Client: The target is the PRC-barrel domain containing protein from Bradyrhizobium erythrophlei: MSASSNGDKRGMNILRELHAAEQDLVGRTVVLTDGTAGTIDDVFLDDEHGLRISIRGHEGRWPISTVKHIES

The starting antibody Fv, numbered sequentially along each chain, is: VH: QVQLQESGPGLVKPSETLSLTCTVSGGSLSGYNWSWIRQPPGKGLEWIGYIYYKGGANYNPSLKSRVTISVDTAKNQFSLNLNSVTAADTAVYYCAREEVELREEEGYAIVLDVWGQGTPVTVSS VL: DIVMTQSPLSLPVTPGEPASMSCRSSQSLSNEYVNSALDWYLQKPGQSPQLLIYLASNRASGVSDRFSGSGSGTNFTLKISRVEAEDVGVYYCMQFLERPLTFGPGTKVDIK

A model of the two together, with the target as the first chain:
């Protein structure tokens, strides 16, 4: 079945937004609310929680709401 | 053991594009930011920007409209393109590895812990 | 941009004696996540810069304990306890509190 034209456009917009977030965030130093710190390695989209990040050398994907600081 | 080497033309004409490549040996691009820094003759150091090995980049706002940094993980290289050059872009160009050092209770440090030897670029007619 | 200044710009030294130089920032380099966002680099004649000190006071791997860094806020000091001929070069401070990373103008250390 062909996806609807609106559904295809929405999917492409979400992917574009994820790519932009990835370009802005990866390589930056992050500090989480629990004190965990390190380099943002990747960004993910989670249907239930929105953006999540991974940190180099740590297993896991943290919701953006657990981020306390991102180096500017 | 990690070593960085800049390469590219030493002479570029005004209004053209300066293109440099940094080759990384003795280590991998993975997990680091890779920076370009320049030093005009007899002057100090200016940070140009970095690229993360996965492709995210961050640029000095003073150069952002003219600069692109890219990465080629297959060749273990990253590159600098600076468009529309003028005499003010004459400098020695360095590539460097950007690392994050974590110190409990002191926070984090962003350091340029490994540098290339530098490559002089002259912008002249 | 955070402006970094250094003094003196030229520092003639005598081998065996101590040397001291300072670095100032246009705003505090401290926040709740980083105590002192300040590194020191040495550029020896004809060479690329090399990291000496990070977070104001931590020596990088392989750096002689003759080098020590101190300071906080907007004022930082680098000291050499006993100057050696190999210490000749330009010493740069760099702030990393915010991008762009910015360097001071350098203190040129030379044998007098």
């Amino acid at each position: 079945m062909s996806a609807s034209s609106n559904g295809d456009k929405r999917g492409m917009n979400i992917l574009r937004e994820l790519h932009a977030a990835e370009q802005d965030l990866v390589g930056r130093t992050v500090v989480l609310t629990d004190g965990t710190a390190g380099t943002i390695d990747d960004v993910f989209l989670d249907d239930e929680h929105g953006l999540r990040i991974s940190i180099r050398g740590h297993e896991g994907r943290w919701p953006i709401s657990t981020v306390k600081h991102i180096e500017s | 053991q990690v070593q960085l080497q800049e390469s590219g033309p030493g002479l570029v004409k005004p209004s053209e594009t300066l293109s440099l490549t940094c080759t990384v040996s003795g280590g991998s691009l993975s997990g680091y930011n890779w920076s370009w820094i320049r030093q005009p003759p007899g002057k100090g150091l200016e940070w140009i920007g970095y690229i993360y090995y996965k492709g995210g980049a961050n640029y000095n706002p003073s150069l952002k409209s003219r600069v692109t940094i890219s990465v080629d993980t297959a060749k273990n290289q990253f590159s600098l393109n600076l468009n529309s050059v003028t005499a003010a872009d004459t400098a020695v160009y360095y590539c460097a590895r950007e690392e994050v050092e974590l110190r409990e209770e002191e926070g984090y440090a962003i350091v340029l812990d490994v540098w290339g030897q530098g490559t002089p670029v002259t912008v002249s007619s | 941009d955070i402006v970094m200044t250094q003094s003196p710009l030229s520092l003639p030294v005598t081998p065996g004696e101590p040397a001291s130089m300072s670095c100032r920032s246009s705003q505090s380099l401290s926040n709740e996540y980083v105590n002192s966002a300040l590194d020191w680099y040495l550029q020896k004649p004809g060479q690329s810069p090399q990291l000496l000190i990070y977070l104001a006071s931590n020596r990088a791997s392989g750096v002689s304990d003759r080098f020590s860094g101190s300071g906080s806020g907007t004022n930082f000091t680098l000291k050499i306890s006993r100057v050696e001929a190999e210490d000749v070069g330009v010493y740069y401070c760099m702030q990393f509190l915010e991008r762009p990373l910015t360097f001071g103008p350098g203190t040129k250390v030379d044998i007098k």

Consultant: Every structure here, and every verdict on whether binding rises, falls or holds, is computed rather than measured.

Client: Does VH K54N hurt or help binding?

Consultant: It is predicted to hurt. Lys54 in CDR-H2 rests against target Asp41 and forms salt bridges with it and Asp42. The mutant has no reliable pose, plausibly because a shorter, neutral asparagine cannot pair with that acidic patch. The starting design remains the reference.

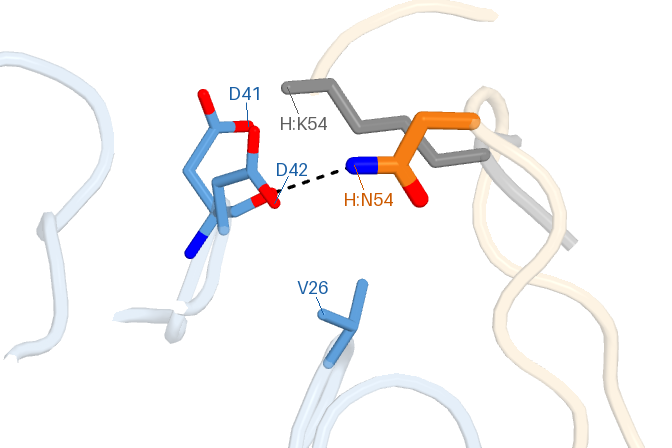
VH K54N near target Val26, Asp41 and Asp42, with the old side chain gray, the new one orange and target residues blue. The close-ups each come from a single predicted structure, whose polar contacts are dashed; the description keeps to bonds found in a majority of the models.

Client: Is the VH Y108G mutant a tighter or a looser binder?

Consultant: Far looser, by prediction. Tyr108 in CDR-H3 lies across target Thr29, His69 and Glu71 and hydrogen-bonds to His69. Glycine removes that broad surface and makes the loop more flexible, which may be why no convincing complex emerges.

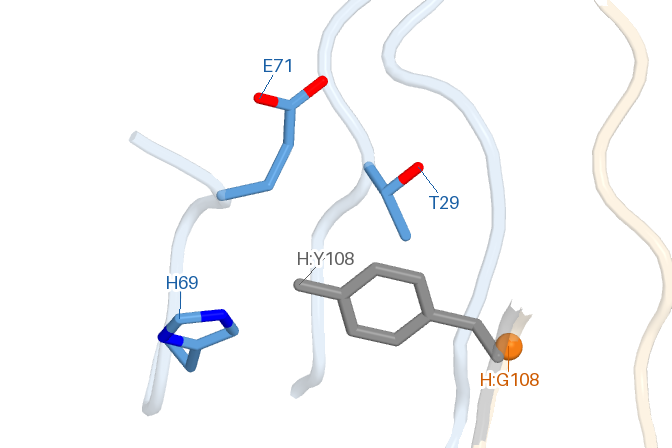
VH Y108G laid onto the reference pose, with target Thr29, His69 and Glu71.

Client: How does VH K54V/Y108H change binding?

Consultant: It sharply erodes predicted binding, and the pose becomes uncertain. Valine cannot make the salt bridges of Lys54, while histidine offers a smaller, more polar ring than Tyr108. Either change could be responsible.

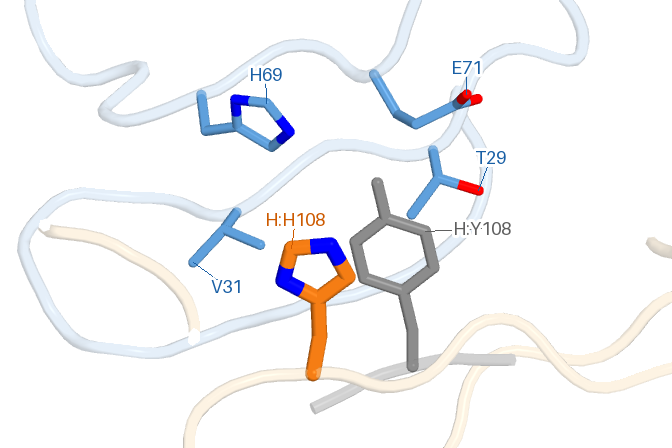
VH Y108H with target Thr29, Val31, His69 and Glu71.

Client: Does VH E99K help or hurt?

Consultant: It hurts in the model. Glu99 in CDR-H3 forms a salt bridge with target Arg56, and the mutant cannot be placed with confidence. Lysine probably turns that attraction into repulsion.

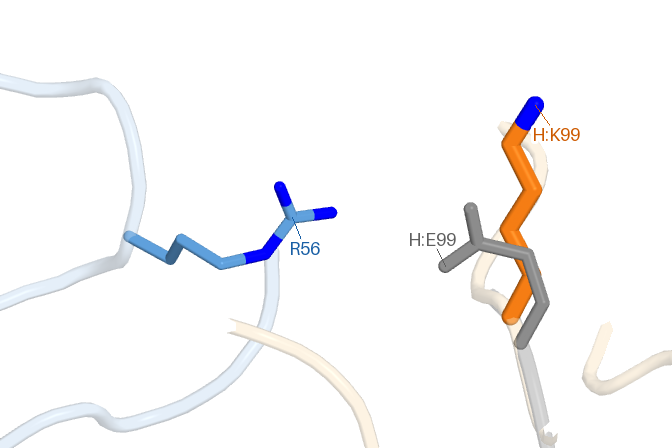
VH E99K with target Arg56.

Client: Is VH N33P/VL E98R tighter or looser than the reference?

Consultant: Tighter, as computed. In CDR-H1, Pro33 keeps the contact Asn33 had with target Gly27, though it gives up the hydrogen bond to its backbone. VL residue 98, in CDR-L3, only grazes target Ser72 before and after. Elsewhere, VH Val100 gains contact with target Thr29, and VH Glu98 no longer sits close to the like-charged target Glu71.

Better packing and less repulsion could explain the gain, but neither change can be credited alone. Both enter the reference.

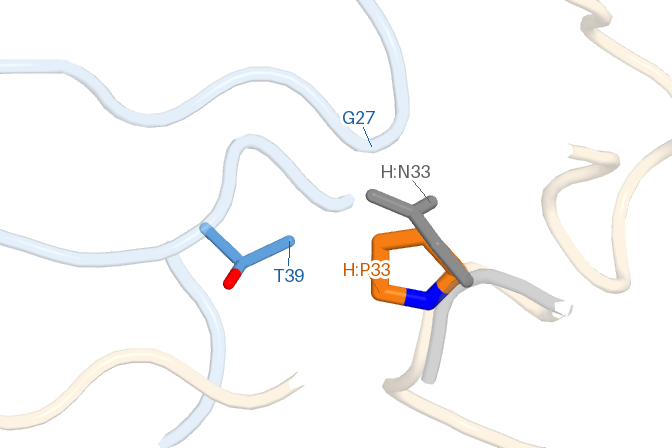
VH N33P with target Gly27 and Thr39.

Client: What does VH G55S do to binding?

Consultant: It erodes predicted binding. Gly55 in CDR-H2 just brushes target Gln23, whereas serine presses against target Glu22. VH Pro33 gains contact with target Thr39, but VH Lys54 loses its hydrogen bond to the target Asp41 backbone. The loop may need glycine's flexibility to position that lysine.

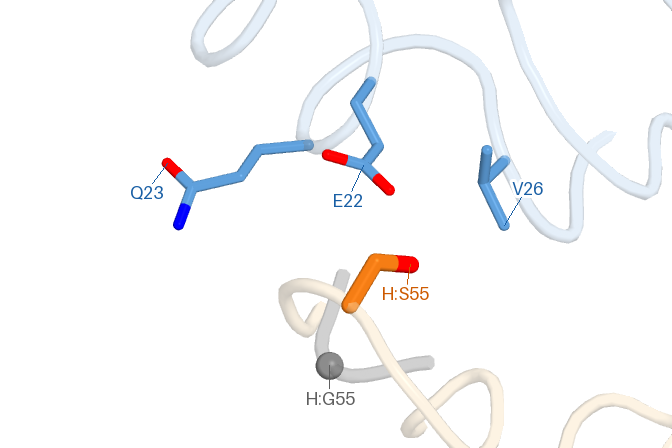
VH G55S with target Glu22, Gln23 and Val26.

Client: Does VH Y53K/I110R hurt or help?

Consultant: It is expected to hurt badly. In the reference, Tyr53 in CDR-H2 hydrogen-bonds to target Asp41, and Ile110 in CDR-H3 leans on target Glu71. Positive charges might seem suited to those acidic partners, yet the mutant finds no dependable pose. Long, flexible side chains may fit poorly here, though the blame cannot be divided.

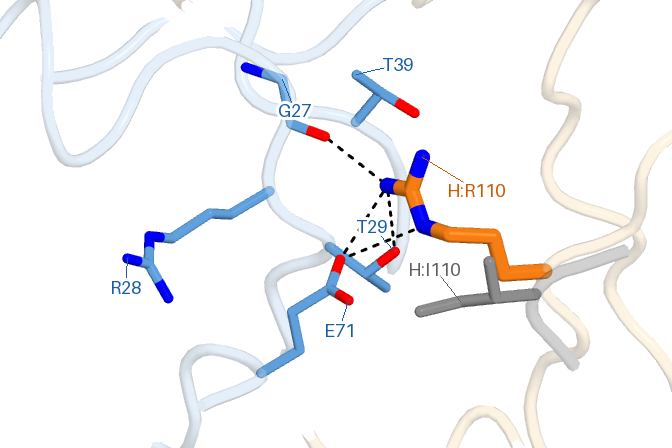
VH I110R with target Gly27, Arg28, Thr29, Thr39 and Glu71.

Client: Is the VL Y33Q mutant tighter or looser?

Consultant: Neither; predicted affinity about matches the reference. Tyr33 in CDR-L1 sits against target Lys68 and His69 and hydrogen-bonds to the Lys68 backbone. Glutamine keeps the packing without the bond, and VH Lys54 gains packing against target Asp41. The ring and its bond seem dispensable, but with no gain, Tyr33 stays.

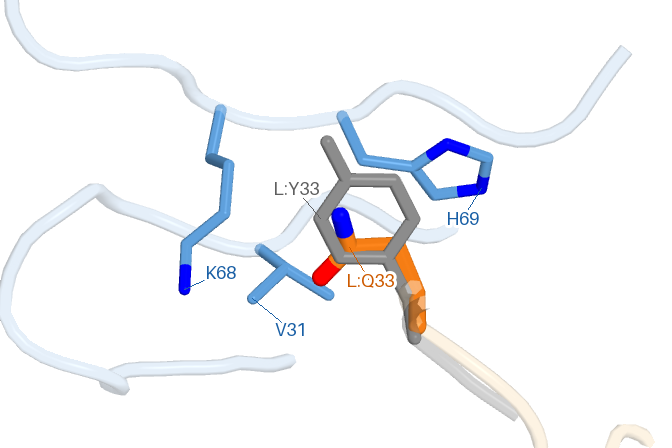
VL Y33Q with target Val31, Lys68 and His69.

Client: How does VH Y50E affect binding?

Consultant: Modelled binding drops steeply, and no trustworthy pose remains. Tyr50 in CDR-H2 covers target Gly27 and hydrogen-bonds to the target Val26 backbone. A glycine leaves the strand exposed for a ring to lie against. Glutamate probably loses that fit and brings in a charge that is costly to bury.

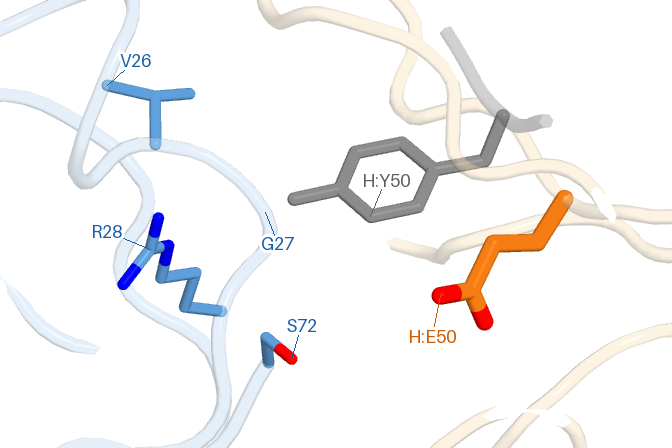
VH Y50E with target Val26, Gly27, Arg28 and Ser72.

Client: Does VH Y32F help or hurt?

Consultant: Neither, by prediction. Both rings at this CDR-H1 position rest against target Arg56, suggesting that the hydroxyl adds little here. The reference keeps Tyr32.

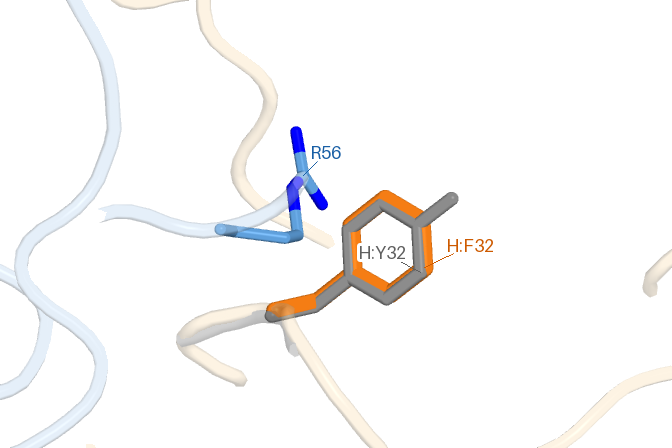
VH Y32F with target Arg56.

Client: Is VH L102I tighter or looser than the reference?

Consultant: Neither; computed affinity is about the same. Leucine and isoleucine at this CDR-H3 position both touch target Ala37, so moving the hydrophobic branch seems to offer nothing new. The change is not kept.

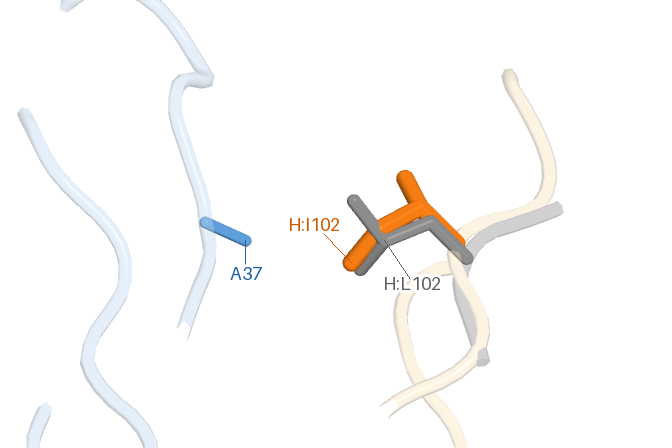
VH L102I with target Ala37.

Client: What does VH L102N do to binding?

Consultant: It boosts predicted binding. Asparagine keeps the contact with target Ala37, adds target Thr36 and hydrogen-bonds to the Ala37 backbone. Its amide can satisfy a polar group on that strand, which neither leucine nor isoleucine can, and this is the likely advantage.

The surroundings adjust too. VH Tyr53 and Lys54 gain packing against target Asp41, while VH Tyr108 leaves target His69 and Glu71 for Ala37, so its original partners appear replaceable. Asn102 joins the reference.

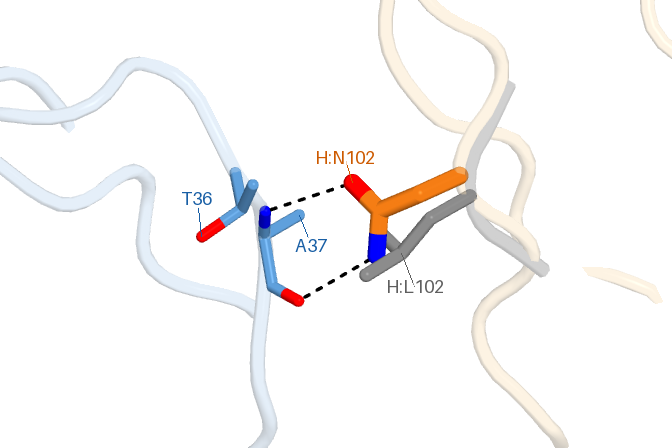
VH L102N with target Thr36 and Ala37.

Client: Does VL R98K hurt or help?

Consultant: Neither, in the model. Lysine, like arginine, is positive and only skims target Ser72. This peripheral position seems indifferent to which of them it holds, and Arg98 stays.

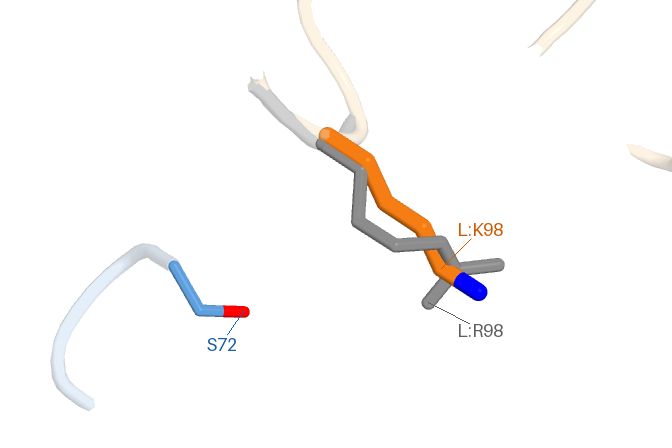
VL R98K with target Ser72.

Client: Is the VH K54Y/A57S mutant tighter or looser?

Consultant: It is predicted to be much looser, and it docks differently. In the reference, Lys54 packs and forms salt bridges with target Asp41 and Asp42, and bonds to the Asp41 backbone. Tyr54 instead lies among target Glu17, Ala20, Ala21, Asp24, Leu51 and Ile64, hydrogen-bonding to Asp24 and the alanine backbones. Nearby in CDR-H2, Ala57 has a faint contact with target Gln23, while Ser57 has no lasting partner.

The new contacts evidently do not compensate. Losing the charge is a plausible cause, in line with the other replacements of Lys54, although A57S may contribute.

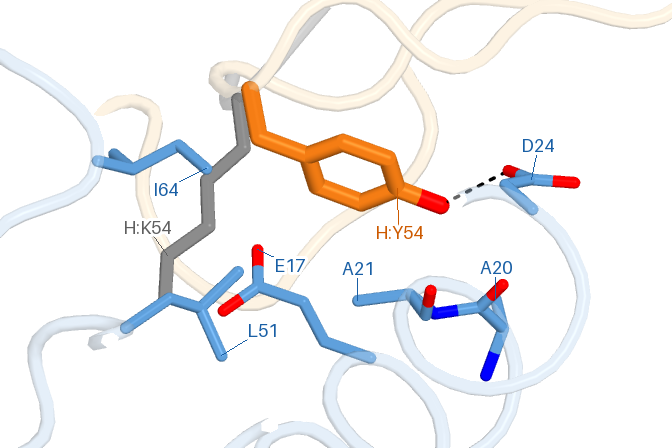
VH K54Y, with the old binder laid onto the new pose, beside target Glu17, Ala20, Ala21, Asp24, Leu51 and Ile64.

Client: How does VH N102M change binding?

Consultant: It erodes computed binding. Methionine still touches target Ala37 but loses the backbone hydrogen bond and the contact with target Thr36. VH Tyr108 returns from Ala37 to target His69, and VH Tyr53 loses its packing against target Asp41. This largely undoes what asparagine brought, supporting the idea that the site favors a hydrogen-bonding group over a hydrophobic one.

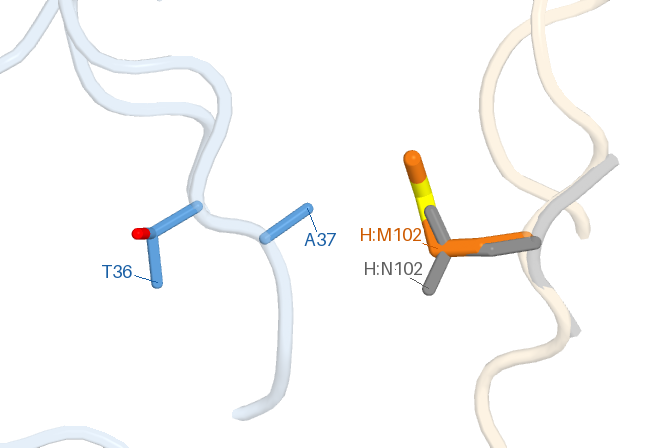
VH N102M with target Thr36 and Ala37.

Client: Does VH Y108Q/VL Y33S help or hurt?

Consultant: It hurts greatly in the prediction, leaving no credible pose. VH Tyr108 now covers target Thr29, Val31 and Ala37. VL Tyr33 meets target Val31, Lys68 and His69 and bonds to the Lys68 backbone.

Removing both rings probably uncovers the patch around Val31. The earlier mutants make Tyr108 the stronger suspect, but serine is shorter than the glutamine tolerated at VL 33 and may cost something too.

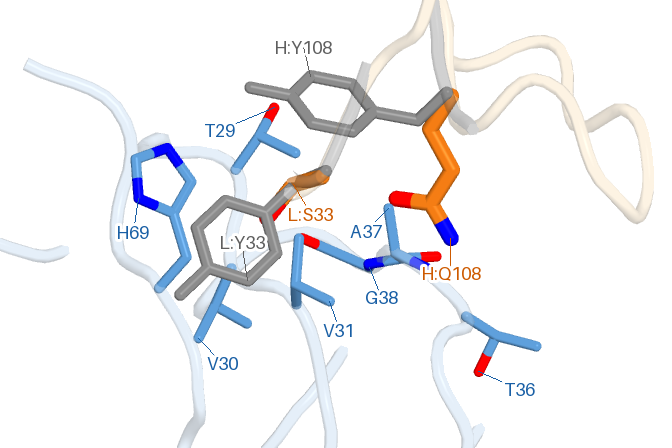
VH Y108Q/VL Y33S laid onto the reference pose, with target Thr29, Val30, Val31, Thr36, Ala37, Gly38 and His69.

Client: Is VH Y52S tighter or looser than the reference?

Consultant: Tighter, by prediction. Tyr52 in CDR-H2 spans target Val26, Gly27, Thr39 and Asp41 and hydrogen-bonds to Asp41. Serine retains only Val26. VH Tyr53 also loses a hydrogen bond to Asp41, and VH Lys54 loses its packing and salt bridge there.

In exchange, the VH Gly31 backbone bonds to target Asp41, VH Pro33 reaches target Thr39 and Tyr53 meets target Val26. The smaller side chain may let its neighbors settle closer, so a residue with extensive contacts can still be in the way. Ser52 is carried forward.

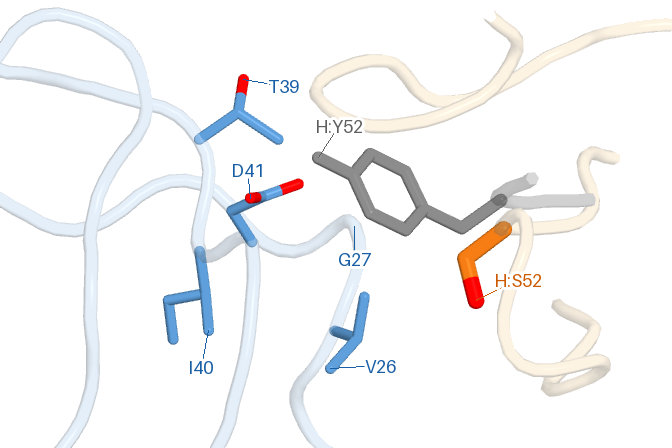
VH Y52S with target Val26, Gly27, Thr39, Ile40 and Asp41.

Client: What does VH G56H/VL R99Y do to binding?

Consultant: It severely erodes predicted binding. VH Gly56 in CDR-H2 hydrogen-bonds through its backbone to target Gln23. Histidine bonds to the Gln23 backbone and lies against target Gln23, Asp24 and Arg28. In CDR-L3, VL Arg99 trades its salt bridge with target Glu71 for plain tyrosine packing.

VH Ser52 and Tyr108 gain hydrogen bonds to the target Val26 backbone and Glu71, respectively. However, VH Tyr50 loses packing with target Gly27, Tyr53 with Asp41, and Asn102 with Thr36. Crowding in CDR-H2 or the missing salt bridge could be responsible, and neither change is kept.

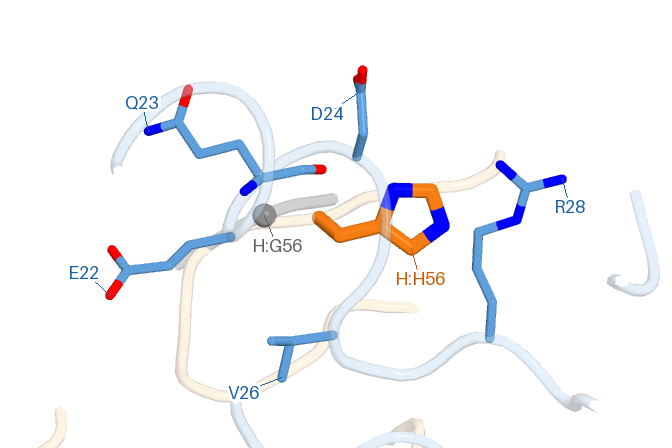
VH G56H with target Glu22, Gln23, Asp24, Val26 and Arg28.

Client: Which design comes out best overall?

Consultant: The one carrying VH N33P/Y52S/L102N and VL E98R. It has a confidently modelled interface and is predicted to bind far better than the start: VH: QVQLQESGPGLVKPSETLSLTCTVSGGSLSGYPWSWIRQPPGKGLEWIGYISYKGGANYNPSLKSRVTISVDTAKNQFSLNLNSVTAADTAVYYCAREEVENREEEGYAIVLDVWGQGTPVTVSS VL: DIVMTQSPLSLPVTPGEPASMSCRSSQSLSNEYVNSALDWYLQKPGQSPQLLIYLASNRASGVSDRFSGSGSGTNFTLKISRVEAEDVGVYYCMQFLRRPLTFGPGTKVDIK

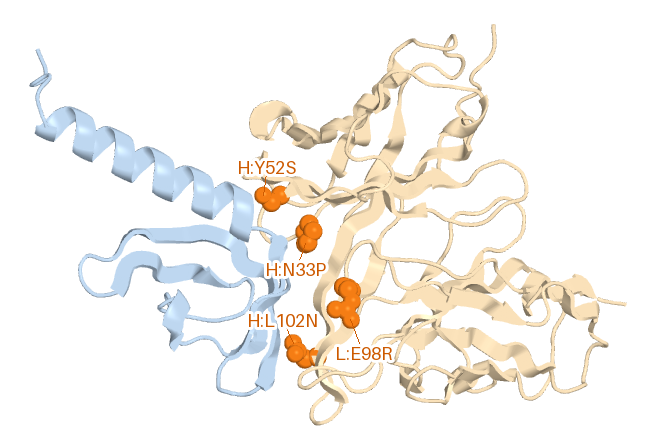
The whole final complex, with the target pale blue, the binder pale orange and side chains that differ from the start as orange spheres.

Client: What does this target want from a binder?

Consultant: The predictions favor aromatic cover for its strands, with VH Tyr50 over target Gly27 and VH Tyr108 over target Thr29, Val31 and Ala37. They also favor complementary charges. VH Glu99 pairs with target Arg56, and VH Lys54 ends up paired with target Glu22 and Asp42. VL Arg99 pairs with target Glu71, although its contribution is not isolated.

An amide at VH 102 suits the target Ala37 backbone, and a small serine at VH 52 appears to let the loops fit around target Val26, Thr39 and Asp41. VH Pro33 and VL Arg98 are favored as a pair. There is latitude for phenylalanine at VH 32, glutamine at VL 33 and lysine at VL 98.

The predictions argue against removing the rings at VH 50 and 108, neutralizing VH Lys54, reversing the charge of VH Glu99 or returning VH 102 to a hydrophobic residue. They also discourage making VH 53 and 110 both positive, and enlarging VH Gly55 or, less certainly, Gly56.